Q: What surface does the binder cover on this target, an enediyne antibiotic chromoprotein from Pseudonocardiaceae? The binder is a nanobody, and both chains are numbered sequentially, without antibody numbering.

Target: MTAVFAVAAGITVLSGTSPAVAAVTPSITVDPTTGLAGGDRVAVYGKNFPAGQVIAVIQCNDPGHSPEKLACNLAGYVSEAADATGGFTQKLTVRSSFDGVNLVTGEPLGKIDCTVAPGCTVLAANVEGAPVFAEPVPISFGS

Starting binder: DVQLVESGGGLVQPGGSLRLSCAASESIASIRRLAWYRQGPGEQRELVAVIWKKGNTYYADSVKGRFTISRDNAKNMVYLLMSNLRPEDTAVYYCNRFPKRPWGQGTQVTVSS

This is the structural model for those sequences.
């Protein structure tokens, strides 16, 4: 109903049919994302985060559609306040394997091997206030 | 924002034990994750241990088996029991929510013979 109404009104269609242009979504870019070795440092660029808020960046597995399986490398996280434009630049040391821990429950999920499918991701989120997080960025190890 | 104040640091010989305390200004019962961090001379800040609301714990490899984090929600306290201390454990220790950056003065632990 709502989507049909917006199209029928013609305004949304004339404005370019772009969903979500009304909201600025925080995001990260990771460089490089492929060909990694354990111990490599990757650049992480953030944008559209709430200015001045501390943003934590951490390596995790890829839990697919099962957030209870999200396992993160707590030893390796970094953090930085987003600047006045909502941006940051950080370096993250990535590991080809790590002891995974669920961030919500603290459940140990065992050794995560980022060299096998489904691989691993880089996650970024604020540490205080209303939850704000970027879409996780996949990373892959090996040649 | 909950204020967390560290205490209990001091000078201890290698192999010794020390218990650090972290007093909260408000109830910690609803706080999902509480942590100890440390920063040694000329070193970057390191995560030492984390304790979740439900009692699960995480320890850095460098302290696993020697340190124990605990929380007492009734007293609004977080503790770090350190045993078999080594010179490399010398650092300022900080308590805060995880993954929040520690801001307080911390408490100095010095392990020296």

A: It covers strand residues A56 and S79 and loop stretches around L74 to Y77, V101 to G106, and V127 to E128, a largely nonpolar surface with exposed backbone. Structures and outcomes here are all computed, not measured in a lab. Each trial is compared with the working design, the best so far.

Q: The first edit is K54N, in the binder's CDR2, where lysine makes no steady contact. Gain, loss or wash?

A: A predicted gain, so it is kept. N54 hydrogen-bonds to the target's T105 backbone, which a short amide probably engages more readily than a long, flexible lysine.

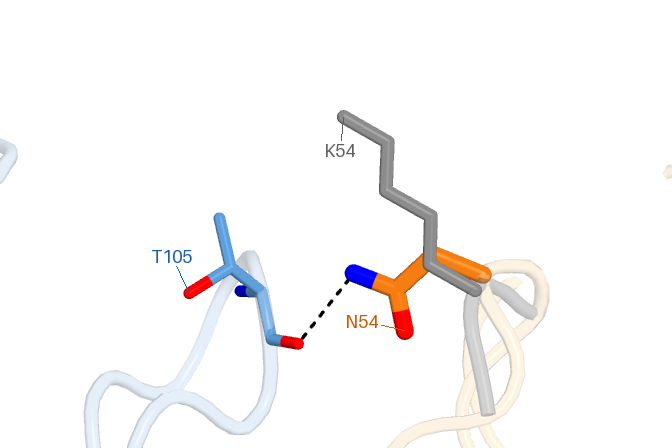
K54N beside target T105, with the old side chain gray, the new one orange and target residues blue. In every panel, a dashed line is a polar contact in that particular model; some don't hold up in repeat predictions, and the text doesn't count them.

Q: What do F98L and P99F in CDR3 do to binding? F98 rests on target L74 and Y77, and P99 on A56, Y77 and V127.

A: Predicted binding strengthens, and both carry forward. L98 keeps only L74, while F99 adds L74 and L103 to proline's partners and bonds through its backbone to S79. The ring plausibly fills a nonpolar hollow, though neither edit is tested alone.

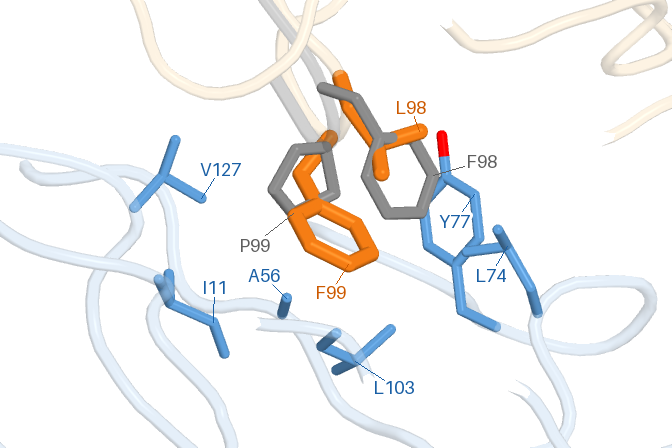
F98L and P99F among target A56, L74, Y77, L103 and V127.

Q: Binder N56 bonds to the target's T105 backbone and lies against G106; F99 sits in that hollow. Would N56D with F99V bind better or worse?

A: Far worse, by prediction. D56 loses the T105 bond, and V99 loses L74, L103 and the S79 bond. Either could be responsible, and a new salt bridge from binder R33 to target E128 does not compensate.

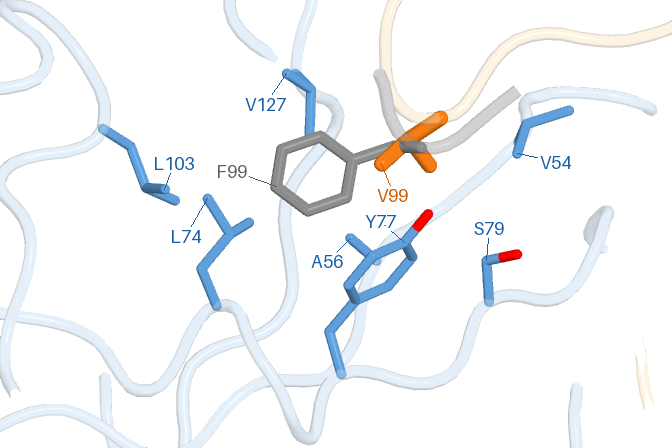
F99V with target A56, L74, Y77, S79, L103 and V127.

Q: Binder R32, in CDR1, has no stable partner, while Y58, in CDR2, touches target L74 and V101. Do R32K and Y58L make the binder less sticky?

A: Yes, much less in the prediction. K32 finds no partner either, and L58 touches the same residues as tyrosine, so the contacts don't explain the drop.

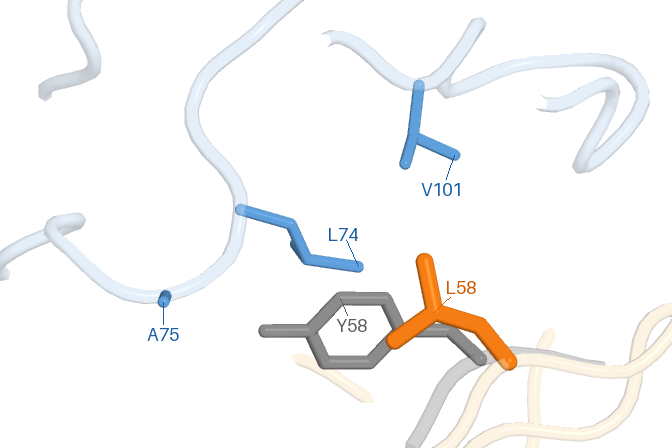
Y58L beside target L74, A75 and V101.

Q: Are R33G, W52Y and N54S worth keeping together? Binder R33 and W52 both bond to the target's L103 backbone, W52 also covers L74, V101, L103, T105 and G106, and N54 bonds to T105.

A: No, predicted binding falls sharply. S54 preserves its bond, but G33 loses contact and Y52 retains only T105 and G106. Losing both bonds to L103 and much of tryptophan's coverage is the likely cost, with no way to divide the blame.

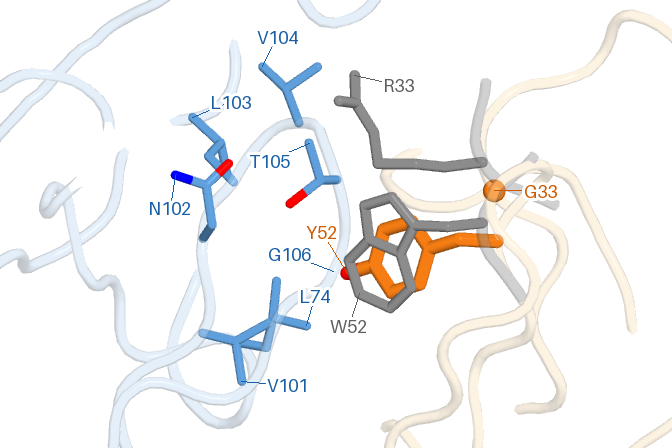
W52Y and R33G against target L74 and the V101 to G106 loop.

Q: N56L alone replaces the amide that meets target T105 and G106. Gain, loss or wash?

A: A predicted loss. Leucine still lies against G106 but cannot bond to T105. Aspartate lost that bond too, suggesting that this position needs a hydrogen-bond donor.

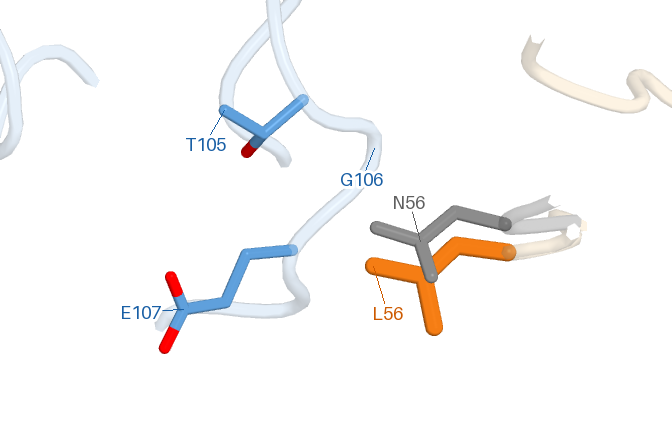
N56L near target T105, G106 and E107.

Q: How do R33D and K100R affect binding? R33 holds the target's L103 backbone; K100, in CDR3, touches V127 and pairs with E128.

A: Binding is expected to weaken. D33 makes no steady contact, and R100 bonds to V127's backbone instead of pairing with E128. Binder R97's salt bridge to E128 and F99's bond to S79 also disappear. These scattered losses probably add up.

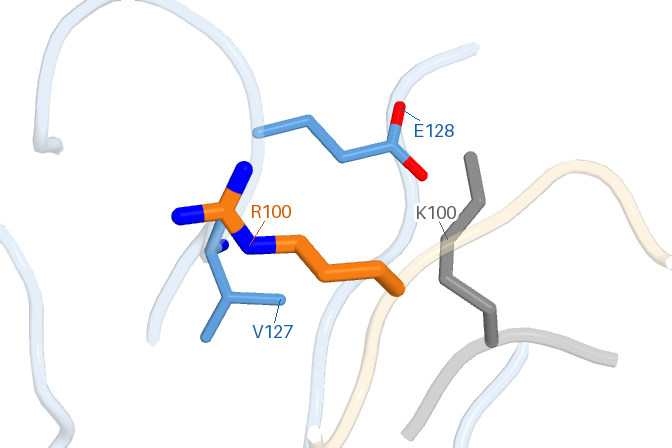
K100R beside target V127 and E128.

Q: F99L alone changes the ring that touches target A56, L74, Y77, L103 and V127. Better or worse than the working design?

A: Predicted to be far worse. Like valine, leucine keeps only A56, Y77 and V127 and loses the backbone bond to S79. A short, branched side chain seems to fill this space poorly.

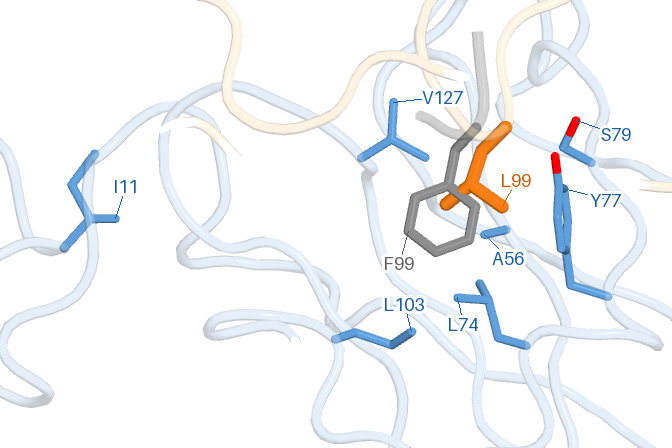
F99L among target A56, L74, Y77, S79, L103 and V127.

Q: Do R32N, L98Y and K100H reduce stickiness? Binder R32 has no steady contact, L98 touches target L74, and K100 meets V127 and E128.

A: No, the modelled binder becomes stickier, and all three join the working design. N32 bonds to V104's backbone. Y98 bonds to L74's backbone and rests on L74 and Y77. H100 lies against V127 and E128 without the salt bridge, and F99 now reaches I58. The new backbone bonds may explain the gain, but no edit is isolated.

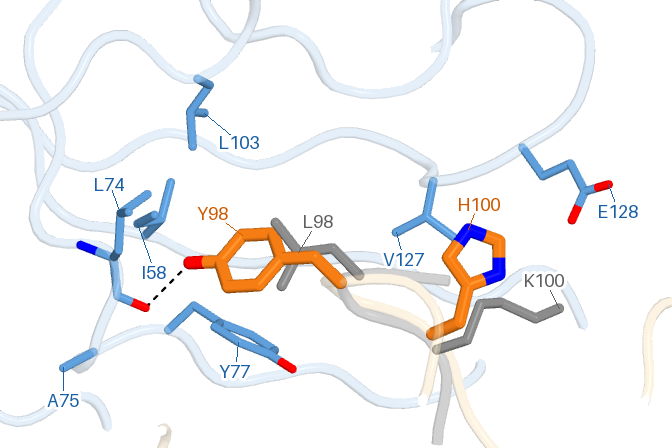
L98Y and K100H with target I58, L74, Y77, V127 and E128.

Q: Binder R33 bonds to the backbone of target L103, and R101, in CDR3, to that of S79. Would R33T with R101G be worth adopting?

A: No, predicted binding declines steeply. T33 only grazes L103, G101 loses contact, and H100 slips off V127. The long arginines probably reach backbone oxygens that these small replacements cannot.

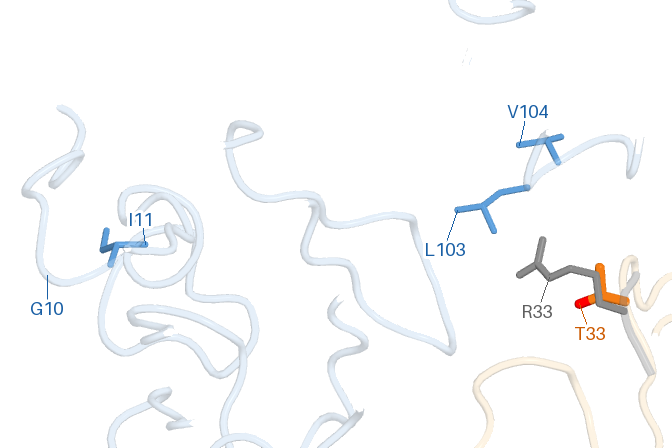
R33T near target L103 and V104.

Q: W52R replaces the CDR2 tryptophan that spans target L74, V101, T105 and G106 and bonds to L103. Gain, loss or wash?

A: A large predicted loss. The binder gets no reliable placement, so new contacts cannot be described. Arginine can donate hydrogen bonds, but presumably cannot replace the broad nonpolar ring.

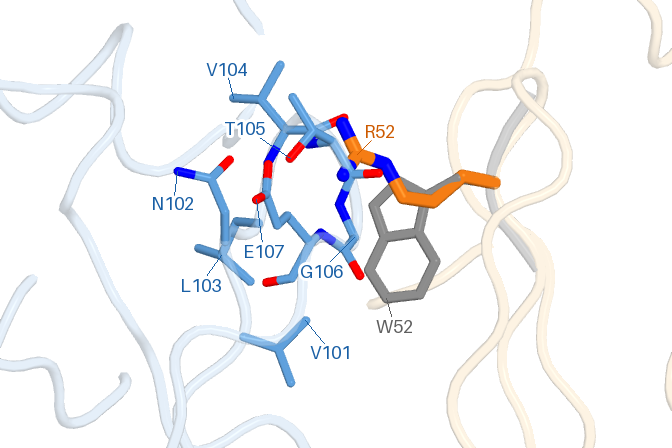
W52R laid onto the earlier design's pose, beside the target's V101 to E107 loop.

Q: What follows from F99M? The binder's ring currently touches target A56, I58, Y77, L103 and V127.

A: Predicted binding is about unchanged, so F99 stays. Methionine keeps all those partners except L103 and loses the backbone bonds to Y77 and S79, while binder W52 and H100 gain bonds to V104 and E128. Its unbranched chain may fit better than leucine did, although the neighboring binder residues have changed since then.

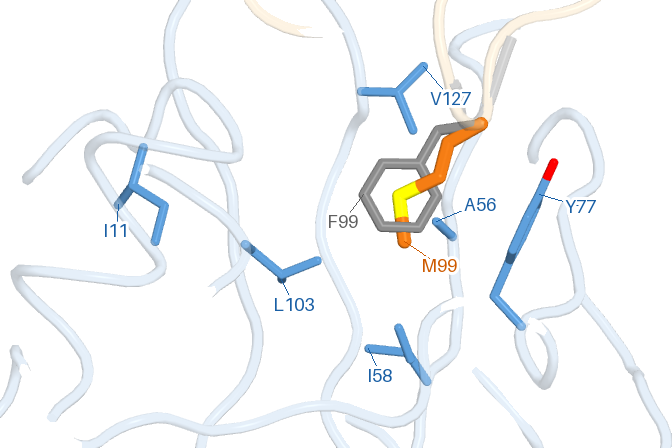
F99M among target A56, I58, Y77, L103 and V127.

Q: Y58F removes the hydroxyl from the binder ring lying on target L74 and V101. Better or worse?

A: Neither; the prediction is about the same, and Y58 stays. Phenylalanine keeps both contacts, so the hydroxyl appears dispensable. The ring may matter, but leucine was only tried alongside R32K.

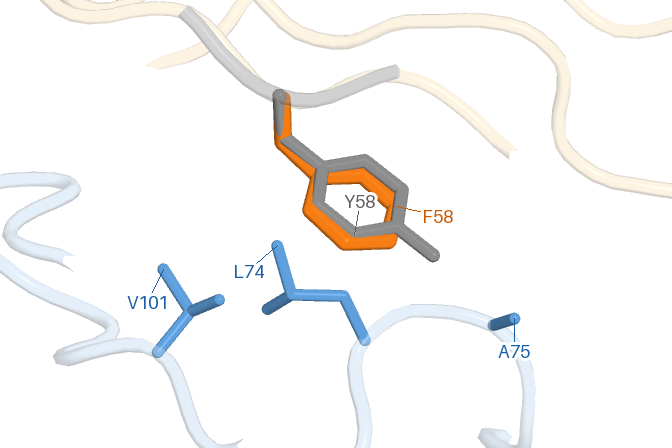
Y58F beside target L74, A75 and V101.

Q: Binder N32 bonds to the target's V104 backbone. Does N32I make the binder less sticky?

A: Yes, according to the prediction. Isoleucine merely brushes target G10 and V104 and has no polar group to make that bond, which suggests the amide contributes.

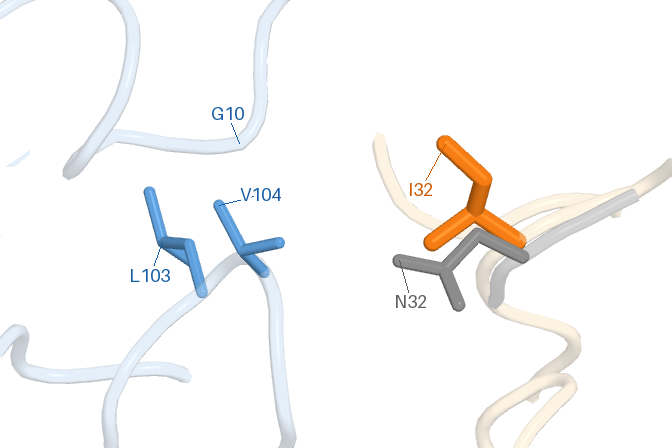
N32I near target G10, L103 and V104.

Q: Are W52T and F99W worth keeping? Binder W52 lies along the target's V101 to G106 loop, and F99 sits among A56, I58, Y77, L103 and V127.

A: No, predicted binding drops heavily, and no dependable pose emerges. Losing W52 could suffice, as W52R suggests, so tryptophan at 99 cannot be judged separately.

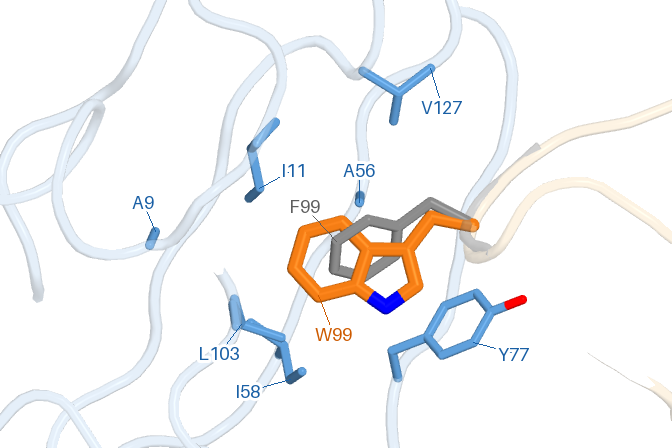
F99W laid onto the earlier design's pose, among target A56, I58, Y77, L103 and V127.

Q: Which design comes out best?

A: The one carrying R32N, K54N, F98Y, P99F and K100H. It has a confidently modelled interface and is predicted to bind far better than the start.

Final binder: DVQLVESGGGLVQPGGSLRLSCAASESIASINRLAWYRQGPGEQRELVAVIWKNGNTYYADSVKGRFTISRDNAKNMVYLLMSNLRPEDTAVYYCNRYFHRPWGQGTQVTVSS

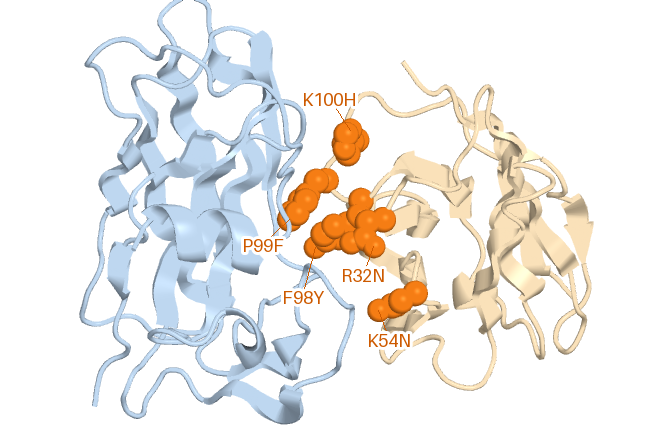
The whole final complex, with the target pale blue, the binder pale orange and side chains that differ from the start as orange spheres.

Q: What does this target want from a binder?

A: The predictions favor large nonpolar side chains ringed by hydrogen bonds to the target's backbone. On the binder, that means tryptophan at 52 against the V101 to G106 loop, phenylalanine or methionine at 99 among A56, I58, Y77 and V127, and tyrosine or phenylalanine at 58 over L74 and V101.

Around these, they favor asparagines at 32, 54 and 56 to meet the backbone of target V104 and T105. Y98, H100 and the arginines at 33 and 101 also belong to the best design, though their evidence comes only from combined edits.

They disfavor replacing W52, putting short branched residues at 99, and trading the amides at 32 or 56 for nonpolar side chains that cannot bond to the backbone.